Mutational analysis of a nanobody designed against a LytTR-type domain

The target is the HTH LytTR-type domain-containing protein from [Eubacterium] infirmum.

Target sequence: MEDRYIVYKTNKVVRRVGLDEILYIESVGRRIRLETECSSLFYYDKLSELAASFDESFCRAMSSCYVNLSKVRLMSGGIVNFSCGKALVLCRDSFLKVKKEFYQYLIK

Starting nanobody, numbered sequentially along the chain: QVQLQESGGGLVMTGGSLRLSCAVSGRTSNINNYAWFRQAPGKEREFVSGMNWNSGSTYSADSVKDRFTISRDKTKNTVYLQMNSLKPEDTAVYYCAAPGPGVYTRGTRPRDYAYWGQGTQVTVSS

The two are predicted to dock like this:
């Protein structure tokens, strides 16, 4: 059971987002994009500081992007396919790095 | 980054009291929770007590909830553990811990926490 969470807050919404709900996280300007099964959530934070809480399921694809390997179904053709059906396209170098780490994650 | 420094450990007789301190320094502005853990020789690190820094709400392991109280002093950037009615079973190294900035937790597992102090020894003699 995941007990770590982020509090997402806007003028209209307050939501608890468990780290286990996150497919991938990326920096977009000064904001963080939290991608979940149902939503893309944007708020102000620093990815490098949030990453201090990431465990081995979170793979750093690049300085601006982490992928939650526990949510990945398969990787093929530059695309990370999540179990829920969403996908993330990575550049060649990031894709190869994440693919290697995904394999290591699976055989542990 | 965030640095945690425990102090206040020592030798105490059964039934006695100690107060542990955890001095928090560095970039603390978005640390939402603090917790105490302990590790006895040959055992896994176990949760003792935790709190939300801003609200002051606390949560403790059942084995200590009537005897140990976590608290904080925001002006000193310090978290405390008041330990009363100490038993030999409380002998352990006590650690202060925090999740990474921007993350909340009420978790009781070491993996829920990102930053750790070096620990302070508490020894309770018969």
């Amino acid at each position: 059971m995941e007990d770590r969470y982020i509090v997402y807050k806007t003028n209209k919404v307050v939501r608890r987002v468990g780290l286990d709900e996150i497919l991938y996280i990326e920096s977009v300007g000064r904001r963080i994009r939290l991608e979940t099964e149902c939503s893309s959530l944007f708020y102000y934070d620093k990815l490098s500081e949030l990453a201090a809480s990431f465990d081995e399921s979170f793979c750093r694809a690049m300085s601006s992007c982490y992928v939650n390997l526990s949510k990945v179904r398969l990787m093929s053709g530059g695309i990370v396919n999540f179990s829920c059906g969403k996908a993330l396209v990575l550049c060649r170098d990031s894709f190869l790095k994440v693919k290697k780490e995904f394999y290591q994650y699976l055989i542990k | 980054q965030v640095q945690l420094q425990e102090s206040g450990g020592g030798l105490v007789m059964t039934g006695g009291s100690l107060r542990l301190s955890c001095a928090v320094s560095g970039r603390t502005s978005n640390i939402n929770n603090y917790a105490w853990f302990r590790q006895a020789p040959g055992k896994e690190r176990e949760f003792v007590s935790g709190m939300n820094w801003n609200s002051g709400s606390t949560y403790s392991a059942d084995s200590v909830k009537d005897r140990f109280t976590i608290s904080r002093d925001k002006t000193k950037n310090t978290v405390y553990l008041q330990m009363n009615s100490l038993k030999p079973e409380d002998t352990a190294v006590y650690y202060c811990a925090a999740p990474g900035p921007g993350v909340y937790t009420r978790g009781t597992r070491p993996r829920d926490y990102a930053y750790w102090g070096q620990g302070t020894q508490v020894t309770v003699s018969s």

All structures and binding effects described here are computed predictions, not experimental measurements.

(1) The nanobody mutant Gly102Arg/Thr105Ser/Arg106Glu ranks far worse than the starting design, which serves as the baseline. In the baseline's CDR3 loop, Thr105 hydrogen bonds to the backbone of target Asp3 and rests against target Arg4, while Gly102 and Arg106 make only marginal contact. The mutant has no reliable binding pose, and the three effects cannot be separated.

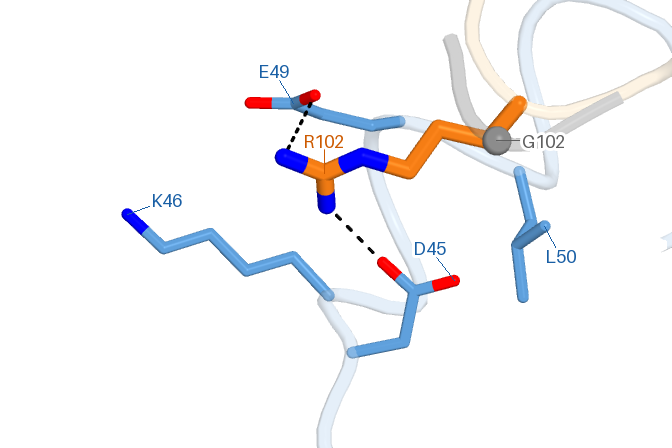
Gly102Arg, with the old residue in gray, the new in orange, and target Asp45, Lys46, Glu49 and Leu50 in blue. Only one of the repeated predictions is pictured each time, with dashes for its possible hydrogen bonds; only those that persist from model to model count as bonds in the text.

(2) Pro99Gln/Gly107Tyr has a strongly negative predicted effect. Binder Pro99 and Gly107 only graze target Ser53 and Asp3, respectively, yet the mutant cannot be placed with confidence. Proline restricts the backbone and glycine permits unusual turns, so either may help shape CDR3.

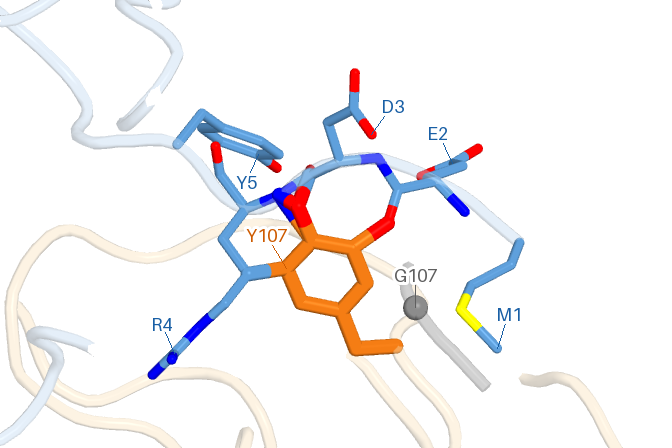
Gly107Tyr beside target Met1, Glu2, Asp3, Arg4 and Tyr5.

(3) Tyr34Arg/Thr105Ser is expected to enhance affinity and becomes the baseline. Neither residue at CDR1 position 34 contacts the target steadily, and Ser105 keeps only a light touch where threonine bonded and packed. Meanwhile, binder Arg106 gains a backbone-to-backbone hydrogen bond with target Asp3, and binder Asp112 a salt bridge with target Arg4. Binder Val103 loses its packing against target Arg4, and binder Arg109 its hydrogen bond to target Met1. The loop may settle more favorably, but neither mutation can be credited alone.

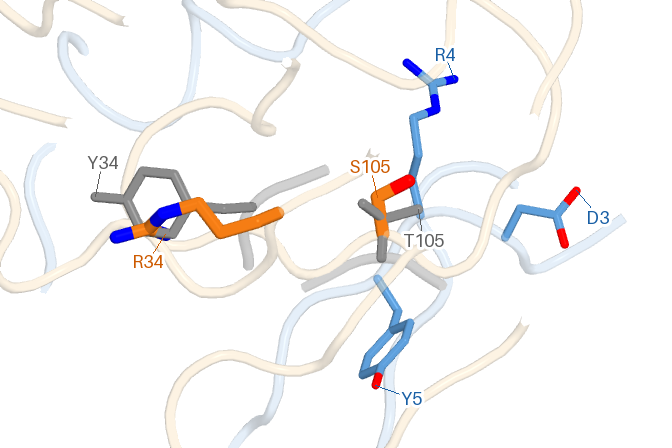
Thr105Ser and Tyr34Arg, shown with target Asp3, Arg4 and Tyr5.

(4) Arg27Tyr is predicted to destabilize the complex. In CDR1, Arg27 forms a salt bridge with Glu49 on a target helix, whereas tyrosine finds no lasting contact. That attraction appears to outweigh any repulsion from nearby target Lys46.

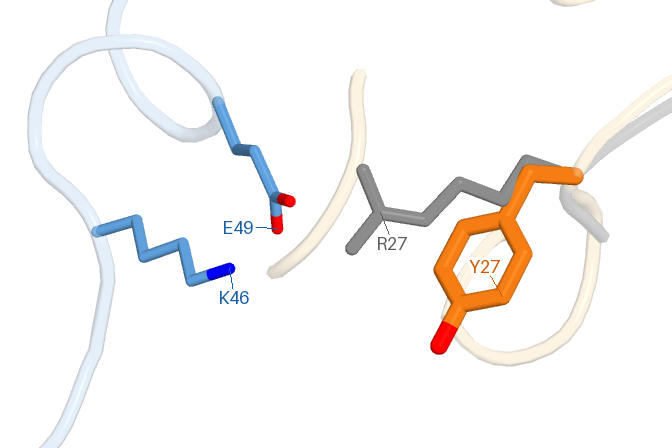
Arg27Tyr with target Lys46 and Glu49.

(5) Asn30Gly/Gly102Arg/Arg106Glu ranks far better, and all three mutations are carried forward. Where glycine barely reached the target, Arg102 packs against target Asp45 and forms salt bridges with it and target Glu49, a good match for this acidic patch. Binder position 30 loses a faint contact with target Asp45, and Glu106 gives up the backbone bond to target Asp3 while placing a like charge nearby. Binder Arg109 now bonds to target Met1 and Asp3, and binder Ser105 packs against target Arg4, which loses its contacts with binder Asp112.

Mutant 1 has the same CDR3 but lacks Tyr34Arg and Asn30Gly. The benefit therefore seems to depend on one or both CDR1 changes, for reasons the contacts do not reveal.

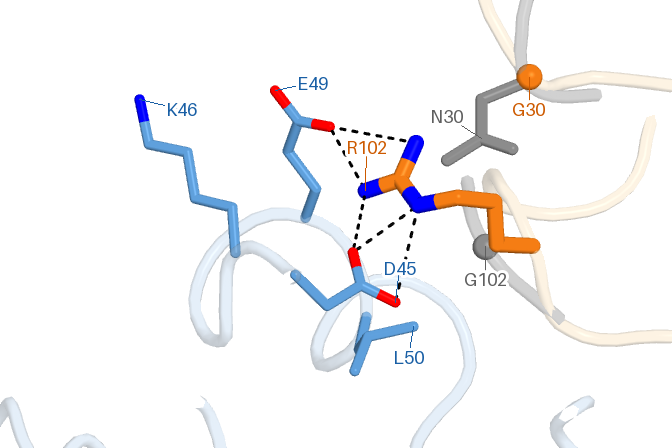
Gly102Arg and Asn30Gly with target Asp45, Lys46, Glu49 and Leu50.

(6) The Arg102Tyr/Arg109Phe mutant is much less likely to bind, by the model. Neutral aromatic rings cannot reproduce the salt bridges from binder Arg102 to target Asp45 and Glu49, or from binder Arg109 to target Asp3. No dependable pose emerges, and either mutation could be responsible.

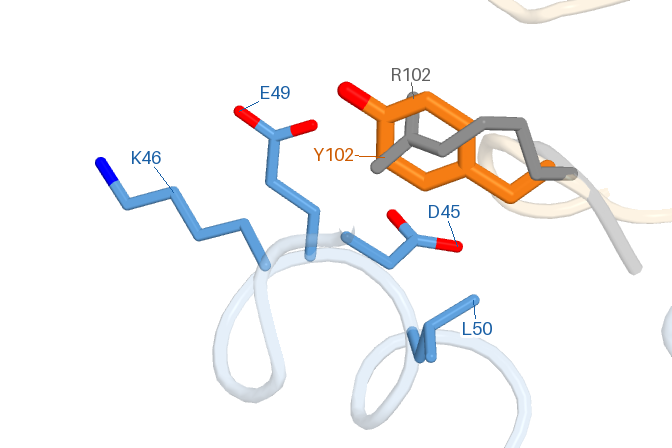
Arg102Tyr overlaid on the baseline pose, with target Asp45, Lys46, Glu49 and Leu50.

(7) Arg102Tyr/Tyr104Ala is expected to reduce affinity sharply. Binder Tyr104 pairs its backbone with that of target Tyr5 and lies against Tyr5 and Val7 on the same target strand. The mutant lacks both this ring and the charge at position 102, and its placement is uncertain.

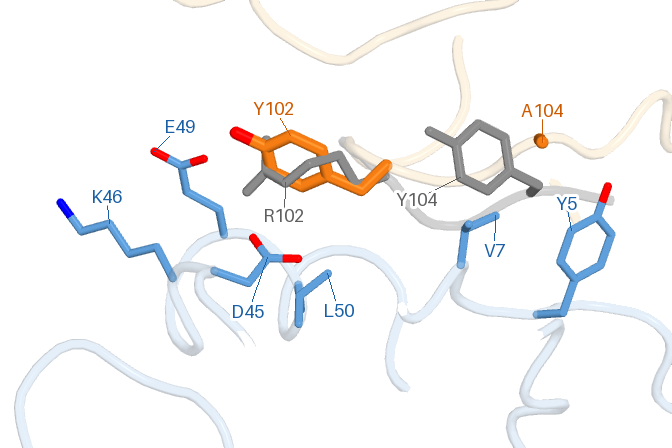
Arg102Tyr and Tyr104Ala overlaid on the baseline pose, with target Tyr5, Val7, Asp45, Lys46, Glu49 and Leu50.

(8) For Gly100Leu/Arg102Lys, the predicted effect is strongly negative, with no convincing pose. The backbone of binder Gly100 hydrogen bonds to target Ser53, and leucine may crowd that approach. Lysine keeps the charge at position 102 but lacks arginine's broad guanidinium group, which may be needed to span two carboxylates. Neither explanation is isolated here.

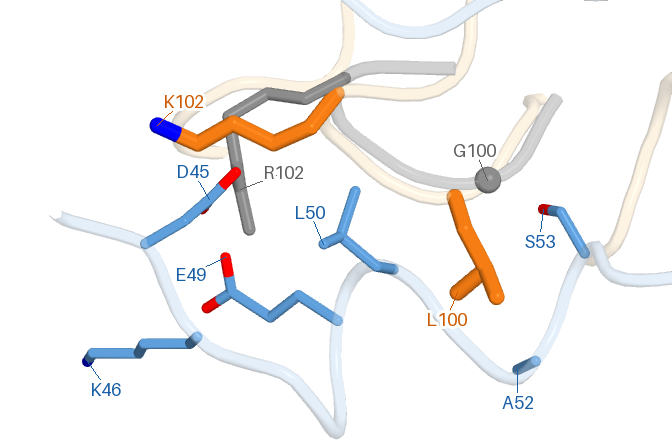
Arg102Lys and Gly100Leu with target Asp45, Lys46, Glu49, Leu50, Ala52 and Ser53.

(9) Arg102His alone ranks far worse and leaves the binding mode unresolved. Histidine is shorter than arginine and mostly uncharged at neutral pH, so it probably cannot maintain the salt bridges to target Asp45 and Glu49.

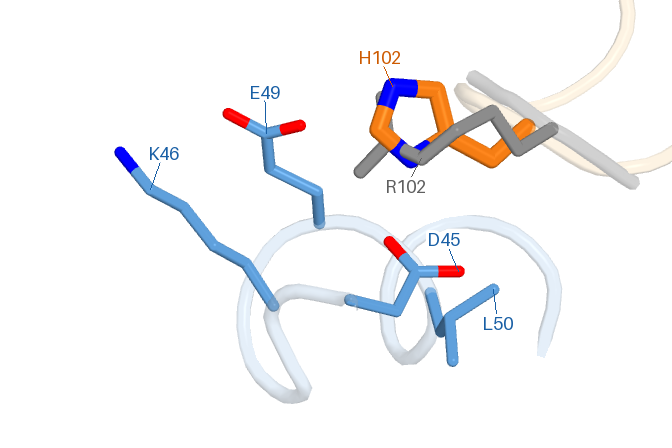
Arg102His beside target Asp45, Lys46, Glu49 and Leu50.

(10) Ser105Phe is expected to reduce affinity. The binder's serine sits against target Arg4, whereas phenylalanine only brushes target Arg4 and Tyr5. Binder Arg109 also loses its hydrogen bond to the backbone of target Met1, suggesting that the bulky ring displaces this stretch of CDR3.

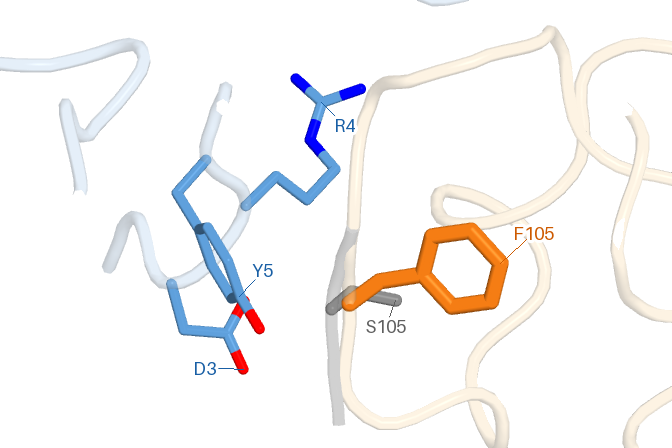
Ser105Phe with target Asp3, Arg4 and Tyr5.

(11) Gly100Asn is predicted to destabilize the complex severely, and no pose is well supported. Binder Gly100 reaches target Ser53 through its backbone, so the bond needs no polar side chain. Any added bulk may obstruct the approach or disfavor the loop's conformation.

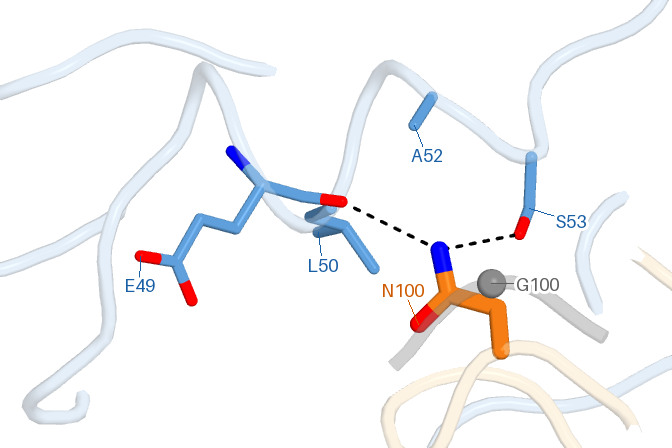
Gly100Asn with target Glu49, Leu50, Ala52 and Ser53.

(12) By the model, Gly100Val/Arg102Asn/Val103Ser is far less likely to bind. It adds a branched side chain where the binder backbone meets target Ser53, removes the charge facing target Asp45 and Glu49, and shrinks the valine resting on target Ser53. The mutant cannot be positioned reliably, and each mutation's share is unknown.

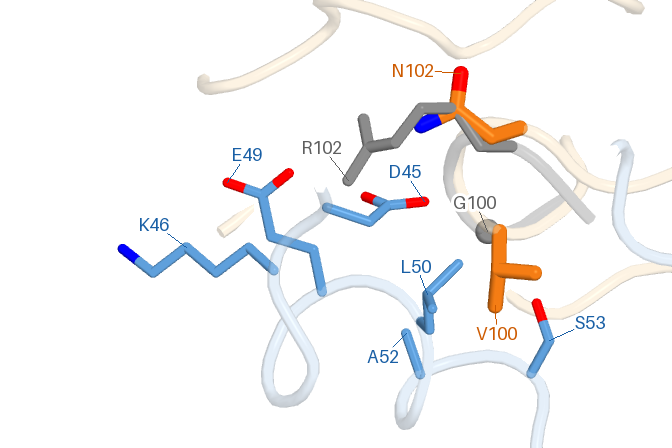
Arg102Asn and Gly100Val overlaid on the baseline pose, with target Asp45, Lys46, Glu49, Leu50, Ala52 and Ser53.

(13) Arg109Tyr has a large negative predicted effect. Binder Arg109 hydrogen bonds to the backbone of target Met1 and forms a salt bridge with target Asp3, while the mutant yields no trustworthy pose. This result alone cannot distinguish a need for those bonds from a poor fit of the ring.

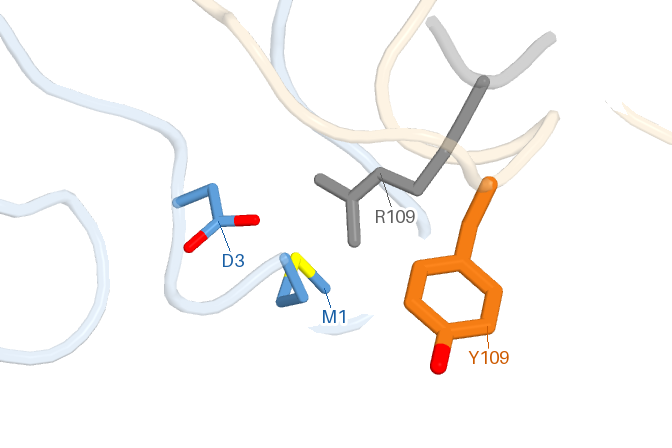
Arg109Tyr beside target Met1 and Asp3.

(14) Arg27Gly/Tyr104Gln ranks far worse, with no clear binding mode. It removes both the arginine that pairs with target Glu49 and the ring that covers target Tyr5 and Val7. Both losses plausibly contribute, in unknown proportions.

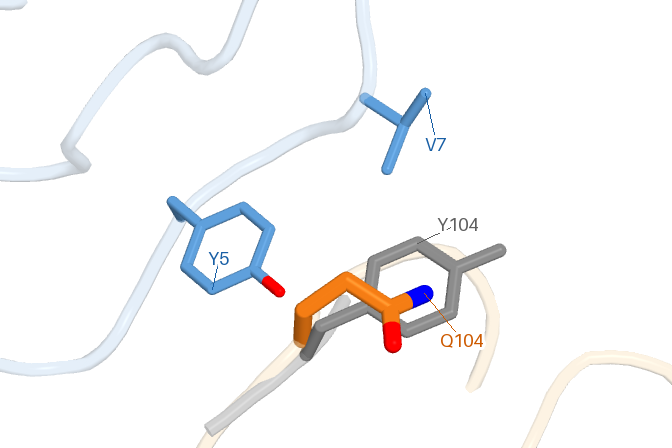
Tyr104Gln with target Tyr5 and Val7.

(15) Arg109Ile is predicted to stabilize the complex and joins the baseline. Isoleucine gives up the bonds to target Met1 and Asp3, only skimming the latter. In exchange, binder Val103 packs against target Arg4 and binder Ser105 against target Asp3. The arginine's bonds thus appear dispensable, and the result for tyrosine more likely reflects its size or shape. A compact aliphatic side chain may let the loop sit closer.

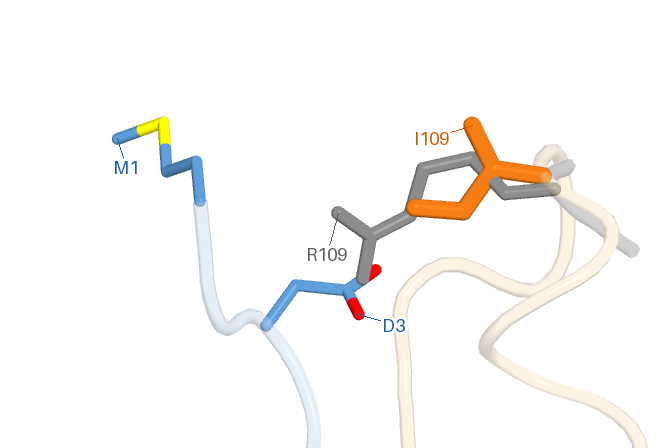
Arg109Ile beside target Met1 and Asp3.

(16) Asp112Glu is expected to reduce affinity greatly, and the model finds no reliable pose. Binder Asp112 merely lies near the like charge of target Asp3, so its contacts do not explain so large an effect. The extra methylene might increase repulsion or disturb CDR3.

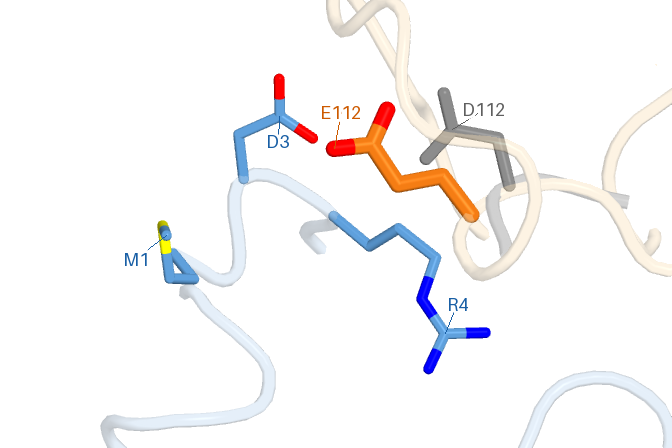
Asp112Glu with target Met1, Asp3 and Arg4.

(17) The predicted effect of Val103Ser/Tyr104Val is strongly negative. Binder Val103 lies against target Arg4 and Ser53, and binder Tyr104 against target Tyr5 and Val7. Both replacements offer less packing surface, which may be why the mutant has no well-defined placement.

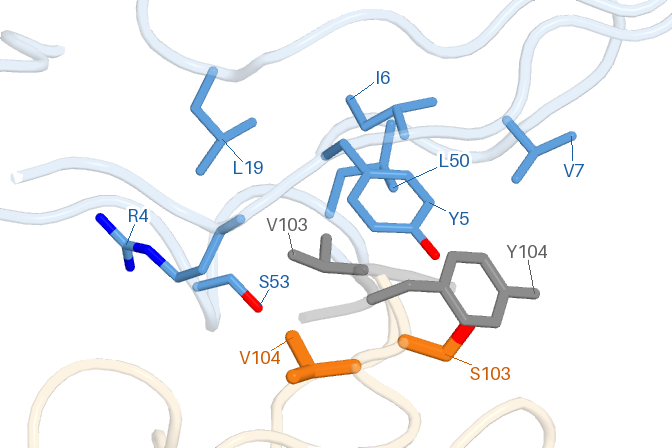
Val103Ser and Tyr104Val overlaid on the baseline pose, with target Arg4, Tyr5, Ile6, Val7, Leu19, Leu50 and Ser53.

(18) Tyr104Ile ranks far worse and gives no credible pose. Isoleucine is hydrophobic and could in principle keep the backbone bond to target Tyr5, but this seems insufficient. The surface formed by target Tyr5 and Val7 probably suits tyrosine's long, flat side chain better.

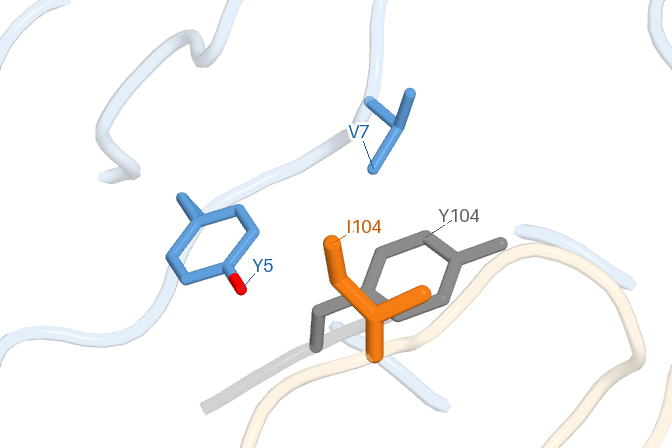
Tyr104Ile with target Tyr5 and Val7.

The best design overall is mutant 15, which carries Asn30Gly, Tyr34Arg, Gly102Arg, Thr105Ser, Arg106Glu and Arg109Ile. It ranks far better than the starting nanobody, and its interface is predicted with confidence.

Final sequence: QVQLQESGGGLVMTGGSLRLSCAVSGRTSGINNRAWFRQAPGKEREFVSGMNWNSGSTYSADSVKDRFTISRDKTKNTVYLQMNSLKPEDTAVYYCAAPGPRVYSEGTIPRDYAYWGQGTQVTVSS

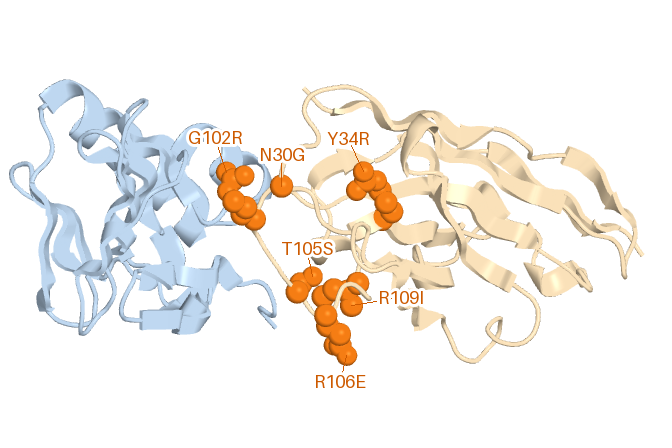
The final complex, with the target in pale blue, the binder in pale orange and side chains that differ from the start as orange spheres.

The predictions favor a binder whose CDR3 spans the target's N-terminal segment and its surface from Asp45 to Asp55. On the binder, this calls for glycine at 100 to approach target Ser53, arginine at 102 to bridge target Asp45 and Glu49, and tyrosine at 104 to lie along the target strand. Binder Pro101 and Val103 add packing, and binder Arg111 forms salt bridges with target Glu2 and Asp55, although none of the three is tested alone.

Around this core, the model prefers arginine at binder position 27, a small residue at 105, isoleucine at 109 and aspartate at 112. Binder Gly30, Arg34 and Glu106 are best kept together with Arg102, since their separate contributions are unresolved. The predictions disfavor adding a side chain at 100, shortening or neutralizing Arg102, removing the ring at 104, placing aromatic residues at 105 or 109, lengthening Asp112, and replacing Pro99 and Gly107 together.